# Mutating a nanobody against a DUF488 family protein

The starting design is a 116-residue nanobody, modeled against a helical face of its target, a DUF488 family protein from Bacilli.

Target: MIQKKRIYDQYLADSDGKRILVDRLWPRGVKKSDAHVDDWAKALAPSNGLRKAWHQGDIDYSRFAQDYQKELSESDDAQAYCQKLLDWESQGTVTLLYAAKNQEENHVLVLMDYLDQFNKETEK

Starting design: EVQLVESGGGLVQAGGSLRLFCAASGFTSSPGIMAWLRQAPGKRREWVALISKSGLKLYADSVKDRFTISRDNAKNTVSLQMNSLKPEDTAIYFCARRLSVALWLWGQGTQVTVSS

Predicted starting complex, target first:
């Protein structure tokens, strides 16, 4: 399964599985030695311009989600990571780590929806 | 006609090395994501390594630090250098090229057998 967790939440060695950071920047206040991040997948994070436009209110969440999914589809590196995440998921739990506080509207929810569609497209 | 042709397989002793090659033909542009997969007898086909157009390399945990994927975009080839081979690496190895999210093209495969 693929799940999300804020990087500031407790590390659970027995249930977190592969811990993949999907933020463009390293989270403030987190030492790398304490983070238990197995891979920092920067290519899966939204571009800095897109993140800034959303945070400043220049676009709403629906537009952000649409543009972010377009970025994922057009990036060869992002597509390679999508395939790798599904491979890791086939072997166990994958935990997508992020810093954002808003649990209702964040890029990780958009990424999880994208990966679900990606998985259905690659089924069989 | 587009196709992928693997070569370089064979029988090798544990601890040995092999280099697999994959030639892609019939394409007019540089391919996007290319990969190596393998299937051992009685097991599911598994991803071994992926390489993006820009050269990002991703590996299965079981082969990390032992295998190296490389590509030559001018020749439309991809290779897999396999070092420190183990009997559990025995499988048919397939080269693959991603055509779309749902569609991969792969070749007929090449057998790699690692004896102890």
């Amino acid at each position: 399964m693929i799940q999300k967790k804020r990087i500031y939440d407790q590390y659970l060695a027995d249930s977190d599985g592969k811990r993949i950071l999907v933020d463009r920047l390293w989270p403030r206040g987190v030492k790398k030695s304490d983070a238990h991040v197995d891979d920092w997948a920067k290519a899966l994070a939204p571009s800095n311009g897109l993140r800034k436009a959303w945070h400043q209110g220049d676009i709403d969440y629906s537009r952000f989600a649409q543009d972010y999914q377009k970025e994922l589809s057009e990036s060869d590196d992002a597509q390679a990571y999508c395939q790798k995440l599904l491979d890791w998921e086939s072997q166990g739990t994958v935990t997508l780590l992020y810093a954002a506080k808003n649990q209702e509207e964040n890029h990780v929810l958009v990424l999880m929806d994208y990966l679900d569609q990606f998985n259905k497209e690659t089924e069989k | 006609e587009v196709q992928l042709v693997e070569s370089g397989g064979g029988l090798v002793q544990a601890g040995g090395s092999l280099r697999l090659f994959c030639a892609a033909s019939g394409f007019t542009s540089s391919p996007g994501i290319m990969a190596w997969l393998r299937q051992a007898p009685g097991k599911r086909r598994e991803w071994v390594a992926l390489i993006s157009k820009s050269g990002l390399k991703l590996y299965a945990d079981s082969v990390k630090d032992r295998f190296t994927i490389s590509r030559d975009n001018a020749k439309n080839t991809v290779s897999l250098q396999m070092n420190s081979l183990k009997p559990e690496d025995t499988a048919i190895y397939f080269c693959a090229r991603r055509l779309s999210v749902a569609l991969w093209l792969w070749g007929q495969g090449t057998q790699v057998t690692v004896s102890s």

Numbering is sequential along each chain, not an antibody scheme. Every structure is computed, and every binding outcome is a prediction from it.

The binder's CDR2 runs along the target's Asp76 to Lys84, with Ile33 of CDR1 and framework Trp47 alongside. CDR3 reaches the target's Gln79, Gln83, Phe118 and Glu121, while framework Asp61 pairs with target Lys18. Each mutant is made from, and compared with, the working design, the best so far.

## p.Pro31Gly

Is p.Pro31Gly predicted to bind more tightly or more loosely than the start? More tightly, and it becomes the working design. Neither residue holds a steady target contact at this CDR1 position, although binder Leu50 now meets target Lys84. Glycine may let the loop settle better, but the contacts offer little explanation.

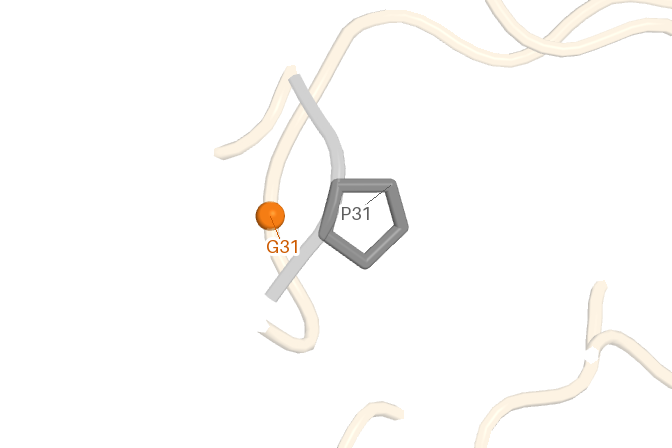
The p.Pro31Gly site, with the old side chain gray and the new residue orange; target residues, blue in close-ups, are too distant to appear. The close-ups each come from a single predicted structure, whose polar contacts are dashed; some don't hold up in repeat predictions, and the text doesn't count them.

## p.Ile33Ser

Would ordering p.Ile33Ser give a better binder? No, a far worse one is predicted. In CDR1, isoleucine rests against the target's Gln79 and Ala80. Serine instead hydrogen-bonds to target Asp76, which also gains a salt bridge from binder Arg98, but three contacts elsewhere disappear. The new polar bonds apparently cannot replace a snug nonpolar fit.

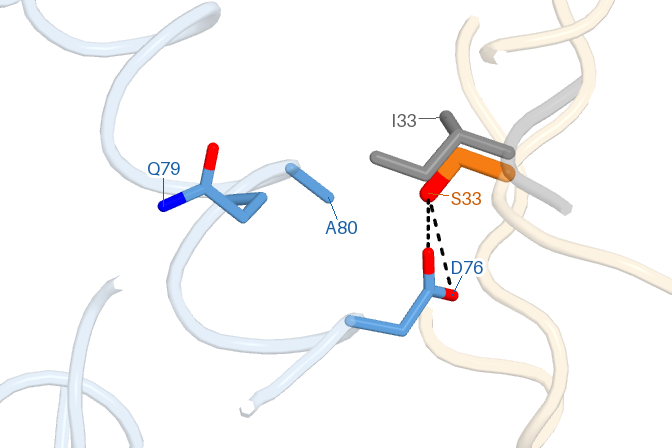
p.Ile33Ser with target Asp76, Gln79 and Ala80.

## p.Val101Tyr

Where does p.Val101Tyr land in predicted binding? Far below the working design. This CDR3 valine touches the target's Phe118 and Glu121. Tyrosine gives up Glu121, reaches target Tyr114 and hydrogen-bonds to the Phe118 backbone. These plausible contacts do not explain the drop; the ring may be too bulky here.

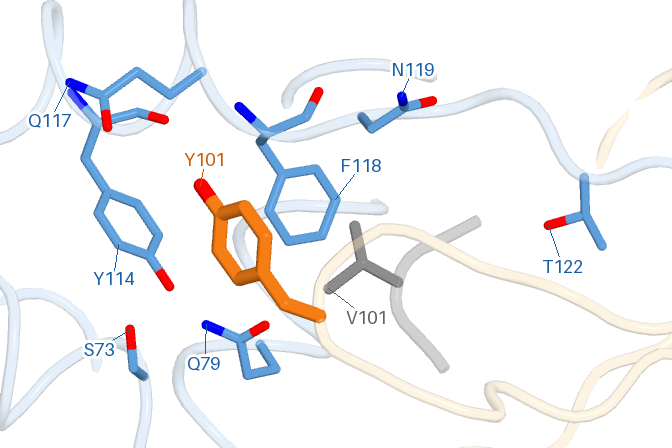
p.Val101Tyr with target residues including Tyr114 and Phe118.

## p.Val101Thr

How does p.Val101Thr compare in predicted affinity? It outperforms the working design and replaces it. Threonine, valine-sized but polar, keeps no steady target contact. However, binder Arg98 moves from target Gln79 to Phe118, and binder Trp104 gains a hydrogen bond to target Gln83. The benefit seems to come through these CDR3 neighbors.

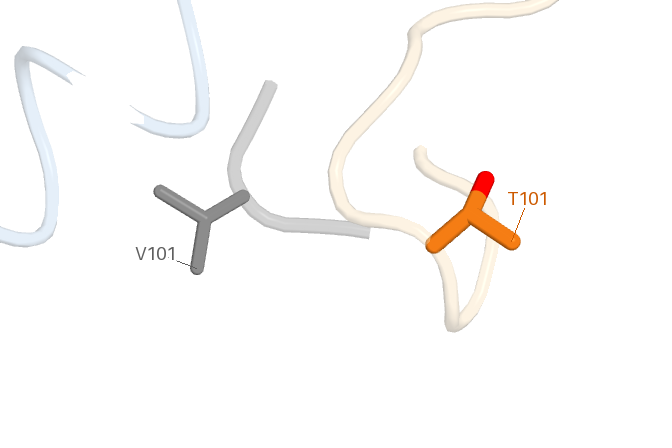
p.Val101Thr, with the old binder overlaid on the new pose and no target residue near enough to draw.

## p.Leu103Thr

Is p.Leu103Thr expected to bind more tightly or more loosely? Neither; it does about as well, and Leu103 stays. Both side chains reach from CDR3 to the target's terminal Lys124, suggesting that this contact does not need leucine's greasy bulk.

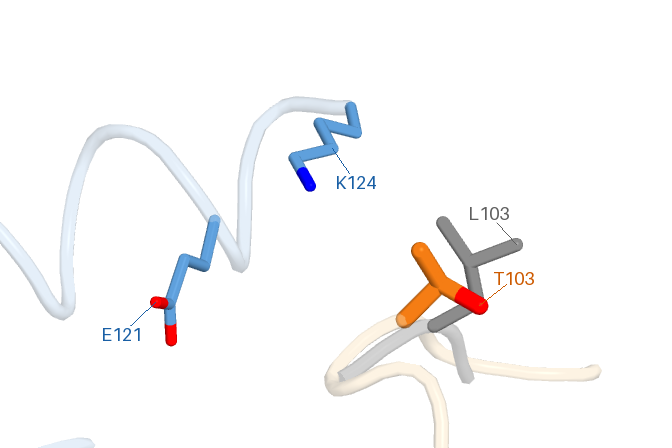
p.Leu103Thr with target Glu121 and Lys124.

## p.Gly32Arg

Would p.Gly32Arg be a better binder to order? No, it is predicted to be much worse. Like glycine, arginine only grazes target Asp76 from CDR1, forming no salt bridge. Binder Arg98 regains target Gln79, but Trp104 loses target Gln83 and Leu50 loses target Lys84. The long side chain probably unsettles the fit.

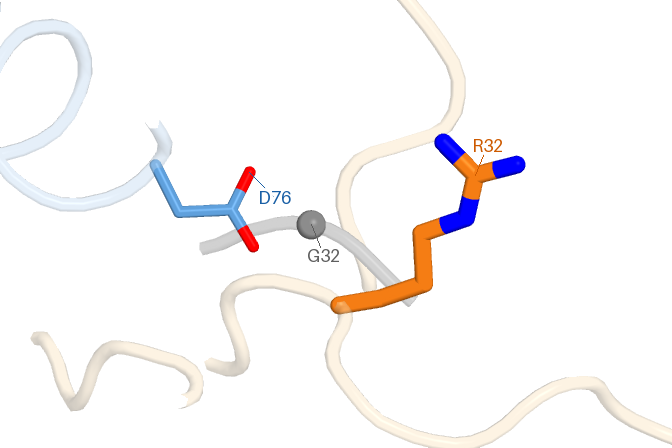
p.Gly32Arg with target Asp76.

## p.Tyr59Trp

Where do the predictions place p.Tyr59Trp? Far below the working design. Both residues hydrogen-bond to target Lys84 through their CDR2 backbone, so the larger ring adds no contact. The interface leaves this loss unexplained.

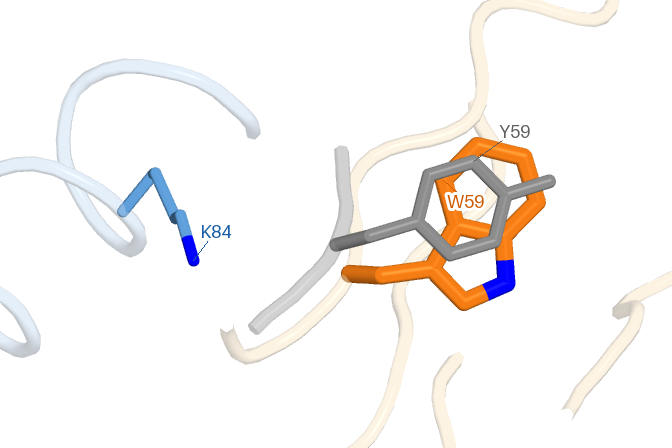
p.Tyr59Trp with target Lys84.

## p.Ser52Asn

How does the computed affinity of p.Ser52Asn compare? It falls far short. This CDR2 serine nestles against the target's Asp76 and Asp77, hydrogen-bonding to the latter. The mutant cannot be placed reliably on the target. Asparagine can also donate hydrogen bonds, but may be too large for the spot.

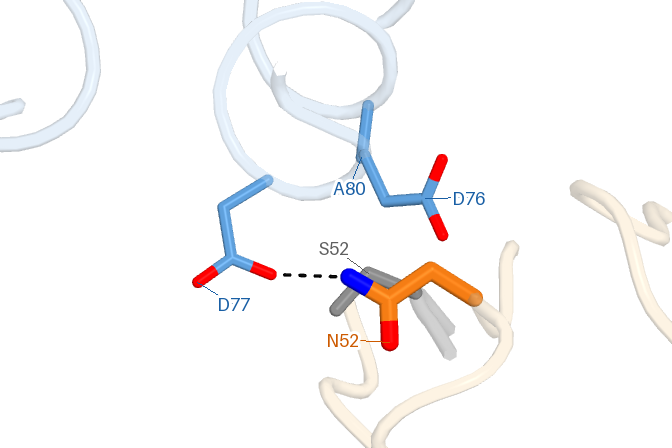
p.Ser52Asn with target Asp76, Asp77 and Ala80.

## p.Arg98Gly

Is p.Arg98Gly predicted to hold more tightly or more loosely? Much more loosely. This CDR3 arginine lies against target Phe118 and hydrogen-bonds to target Thr122. Glycine does neither, and the binder also loses Leu50's contact with Lys84 and Trp104's bond to Gln83. Arginine's reach appears to brace the wider interface.

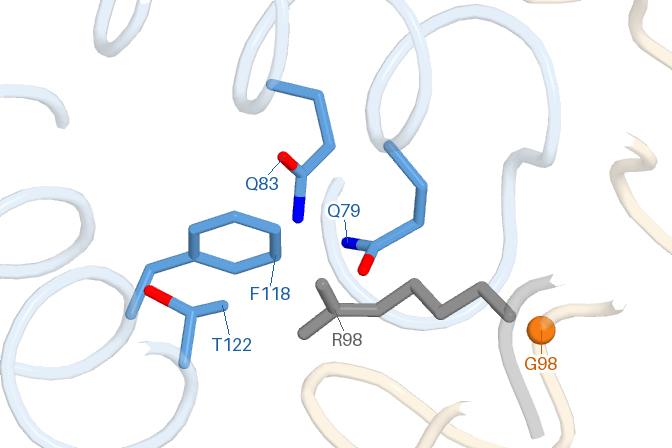
p.Arg98Gly with target Gln79, Gln83, Phe118 and Thr122.

## p.Trp104Met

Would ordering p.Trp104Met improve the binder? No, the prediction is far worse. At the end of CDR3, tryptophan both leans on target Gln83 and hydrogen-bonds to it. Methionine lacks the flat ring and its NH donor, which may be why no dependable binding arrangement emerges.

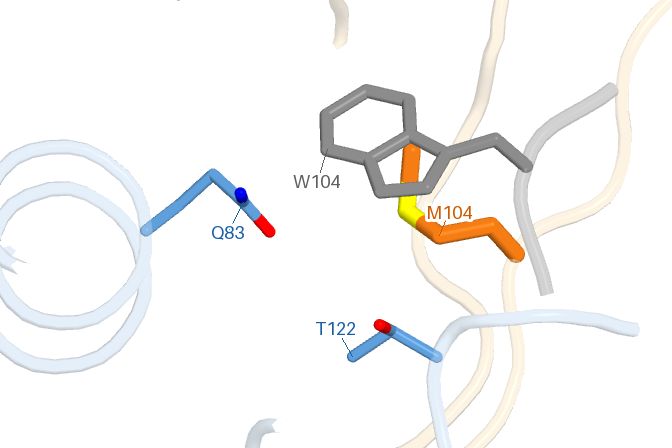
p.Trp104Met with target Gln83 and Thr122.

## p.Leu103Lys

Where does p.Leu103Lys land in modeled binding? Above the working design, and it is carried forward. Leucine touches target Lys124, whereas lysine turns to target Glu121, a plausible charge match although no salt bridge appears. Nearby, binder Arg98 bonds to the target's Phe118 backbone, Thr101 makes a backbone-to-backbone bond with Thr122, and Ala102 meets Asn119. CDR3 seems better seated overall.

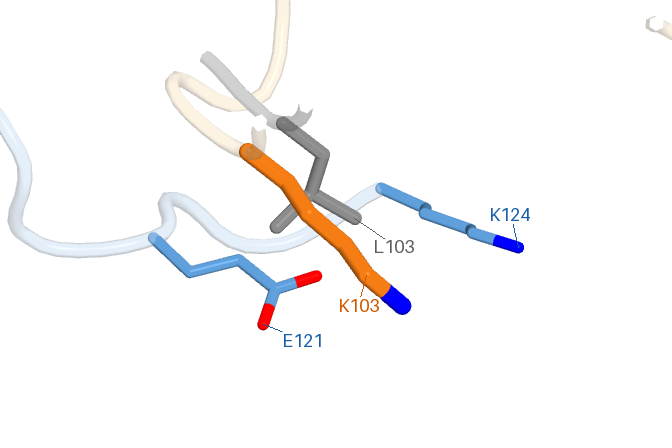
p.Leu103Lys with target Glu121 and Lys124.

## p.Leu56Arg

How does p.Leu56Arg compare in expected affinity? It falls well short, and its position on the target is uncertain. The CDR2 leucine lies against the target's Asp77 and Tyr81. Despite the nearby acid, a compact nonpolar side chain seems to suit this aromatic surface better than a long charged one.

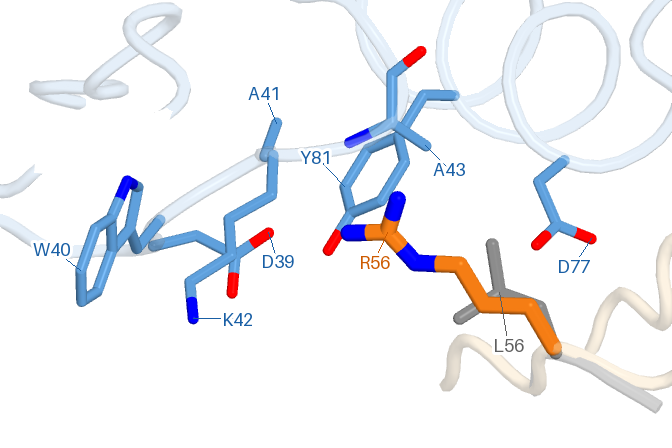
p.Leu56Arg overlaid on the earlier design's pose, with target residues including Asp77 and Tyr81.

## p.Thr101Tyr

Is p.Thr101Tyr modeled to bind more tightly or more loosely? Far more loosely. Threonine's backbone bond to target Thr122 goes, and tyrosine only brushes the target's Gln79 and Phe118. Binder Lys53 and Arg98 also lose their bonds to target Asp76 and Phe118, respectively. Again, a large ring seems ill-suited here.

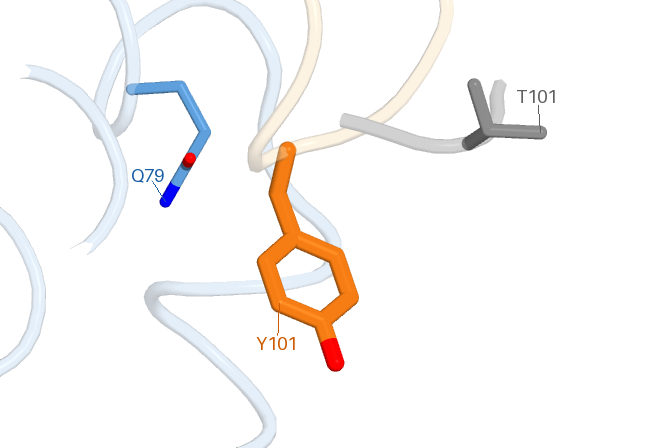
p.Thr101Tyr with target Gln79, the old binder overlaid on the new pose.

## p.Arg98Gly alongside Lys103

Would p.Arg98Gly be worth ordering in this background? No, a far worse binder is predicted. Arginine now hydrogen-bonds to the target's Gln79 and Phe118 backbone while resting against Phe118. Glycine keeps none of this, the binder shifts, and its Thr101 loses target Thr122. Binder Ala102 moves to target Phe118 and Glu121, evidently without compensating.

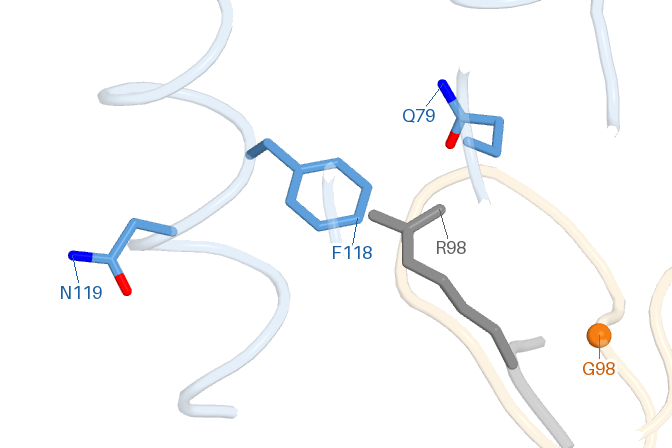
p.Arg98Gly with target Gln79, Phe118 and Asn119.

## p.Ser54Lys

Where does p.Ser54Lys land in the predictions? Below the working design. The CDR2 serine hydrogen-bonds to target Asp77, which lysine hardly reaches despite its opposite charge. CDR3 also loses contacts with the target's Phe118, Asn119 and Thr122. A short, well-placed hydroxyl appears to matter more than charge.

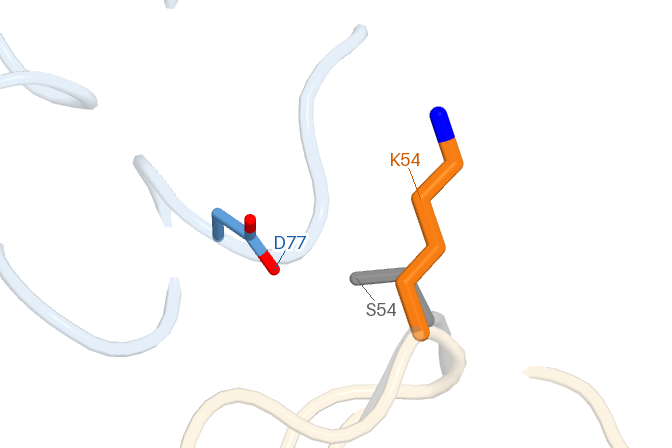
p.Ser54Lys with target Asp77.

## p.Arg98Glu

How does p.Arg98Glu compare in predicted affinity? It falls far short. Arginine's bonds to the target's Gln79 and Phe118 vanish, glutamate sits near the like charge of target Asp76, and neighboring CDR3 contacts rearrange. Repulsion may contribute, but glycine also fares badly, so losing arginine may be enough.

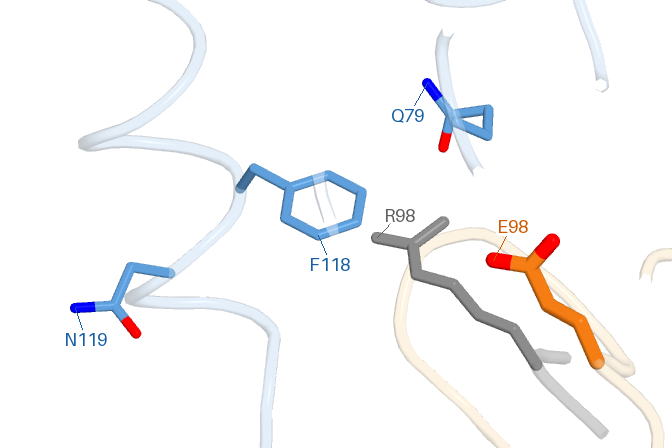
p.Arg98Glu with target Gln79, Phe118 and Asn119.

## p.Leu58Ile

Is p.Leu58Ile predicted to bind more tightly or more loosely? Much more loosely, with no trustworthy placement on the target. This CDR2 leucine fits among the target's Ala80, Tyr81 and Lys84. Isoleucine is similarly nonpolar but branches closer to the backbone, suggesting that shape is decisive.

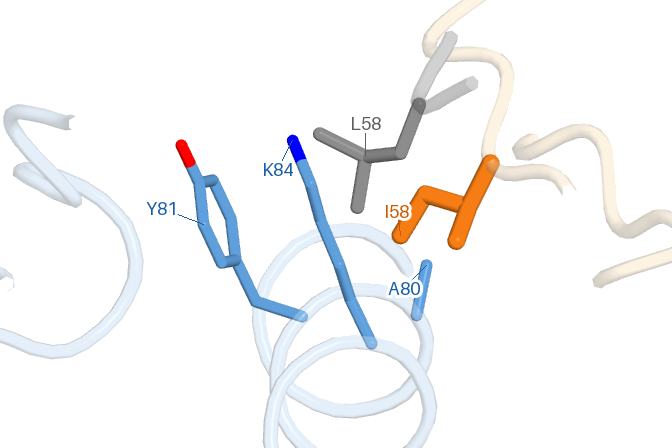
p.Leu58Ile with target Ala80, Tyr81 and Lys84.

## The final design and what the target wants

The best design overall is p.Pro31Gly/p.Val101Thr/p.Leu103Lys, with a confidently modeled interface and far better predicted binding than the start.

Final design: EVQLVESGGGLVQAGGSLRLFCAASGFTSSGGIMAWLRQAPGKRREWVALISKSGLKLYADSVKDRFTISRDNAKNTVSLQMNSLKPEDTAIYFCARRLSTAKWLWGQGTQVTVSS

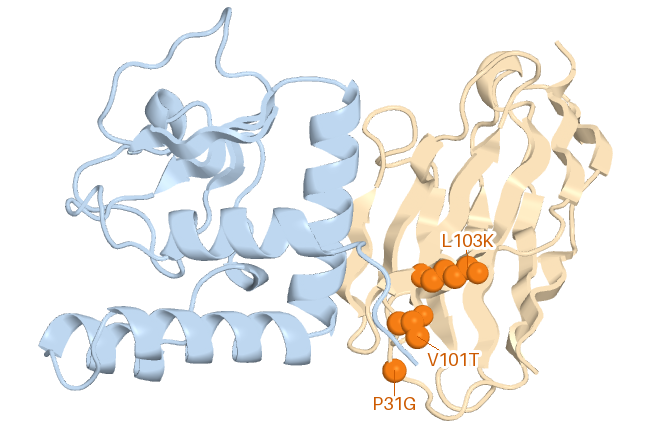
The final complex, with the target pale blue, the binder pale orange and the mutated side chains as orange spheres.

Along the target's helical face, the predictions favor small hydroxyl side chains at binder positions 52 and 54 for Asp77, and closely fitting nonpolar ones nearby: Ile33 against Gln79 and Ala80, and Leu56 and Leu58 around Tyr81. Binder Trp104 supplies a ring and a donor for Gln83, while Arg98 links Gln79 to Phe118.

At the margins, they favor glycine at binder positions 31 and 32, compact Thr101, Lys103 near target Glu121, and keeping Tyr59. They disfavor larger rings at 59 or 101, glycine or glutamate at 98, altered branching at 58, and long positive side chains at 32, 54 or 56, even with the target's aspartates close by.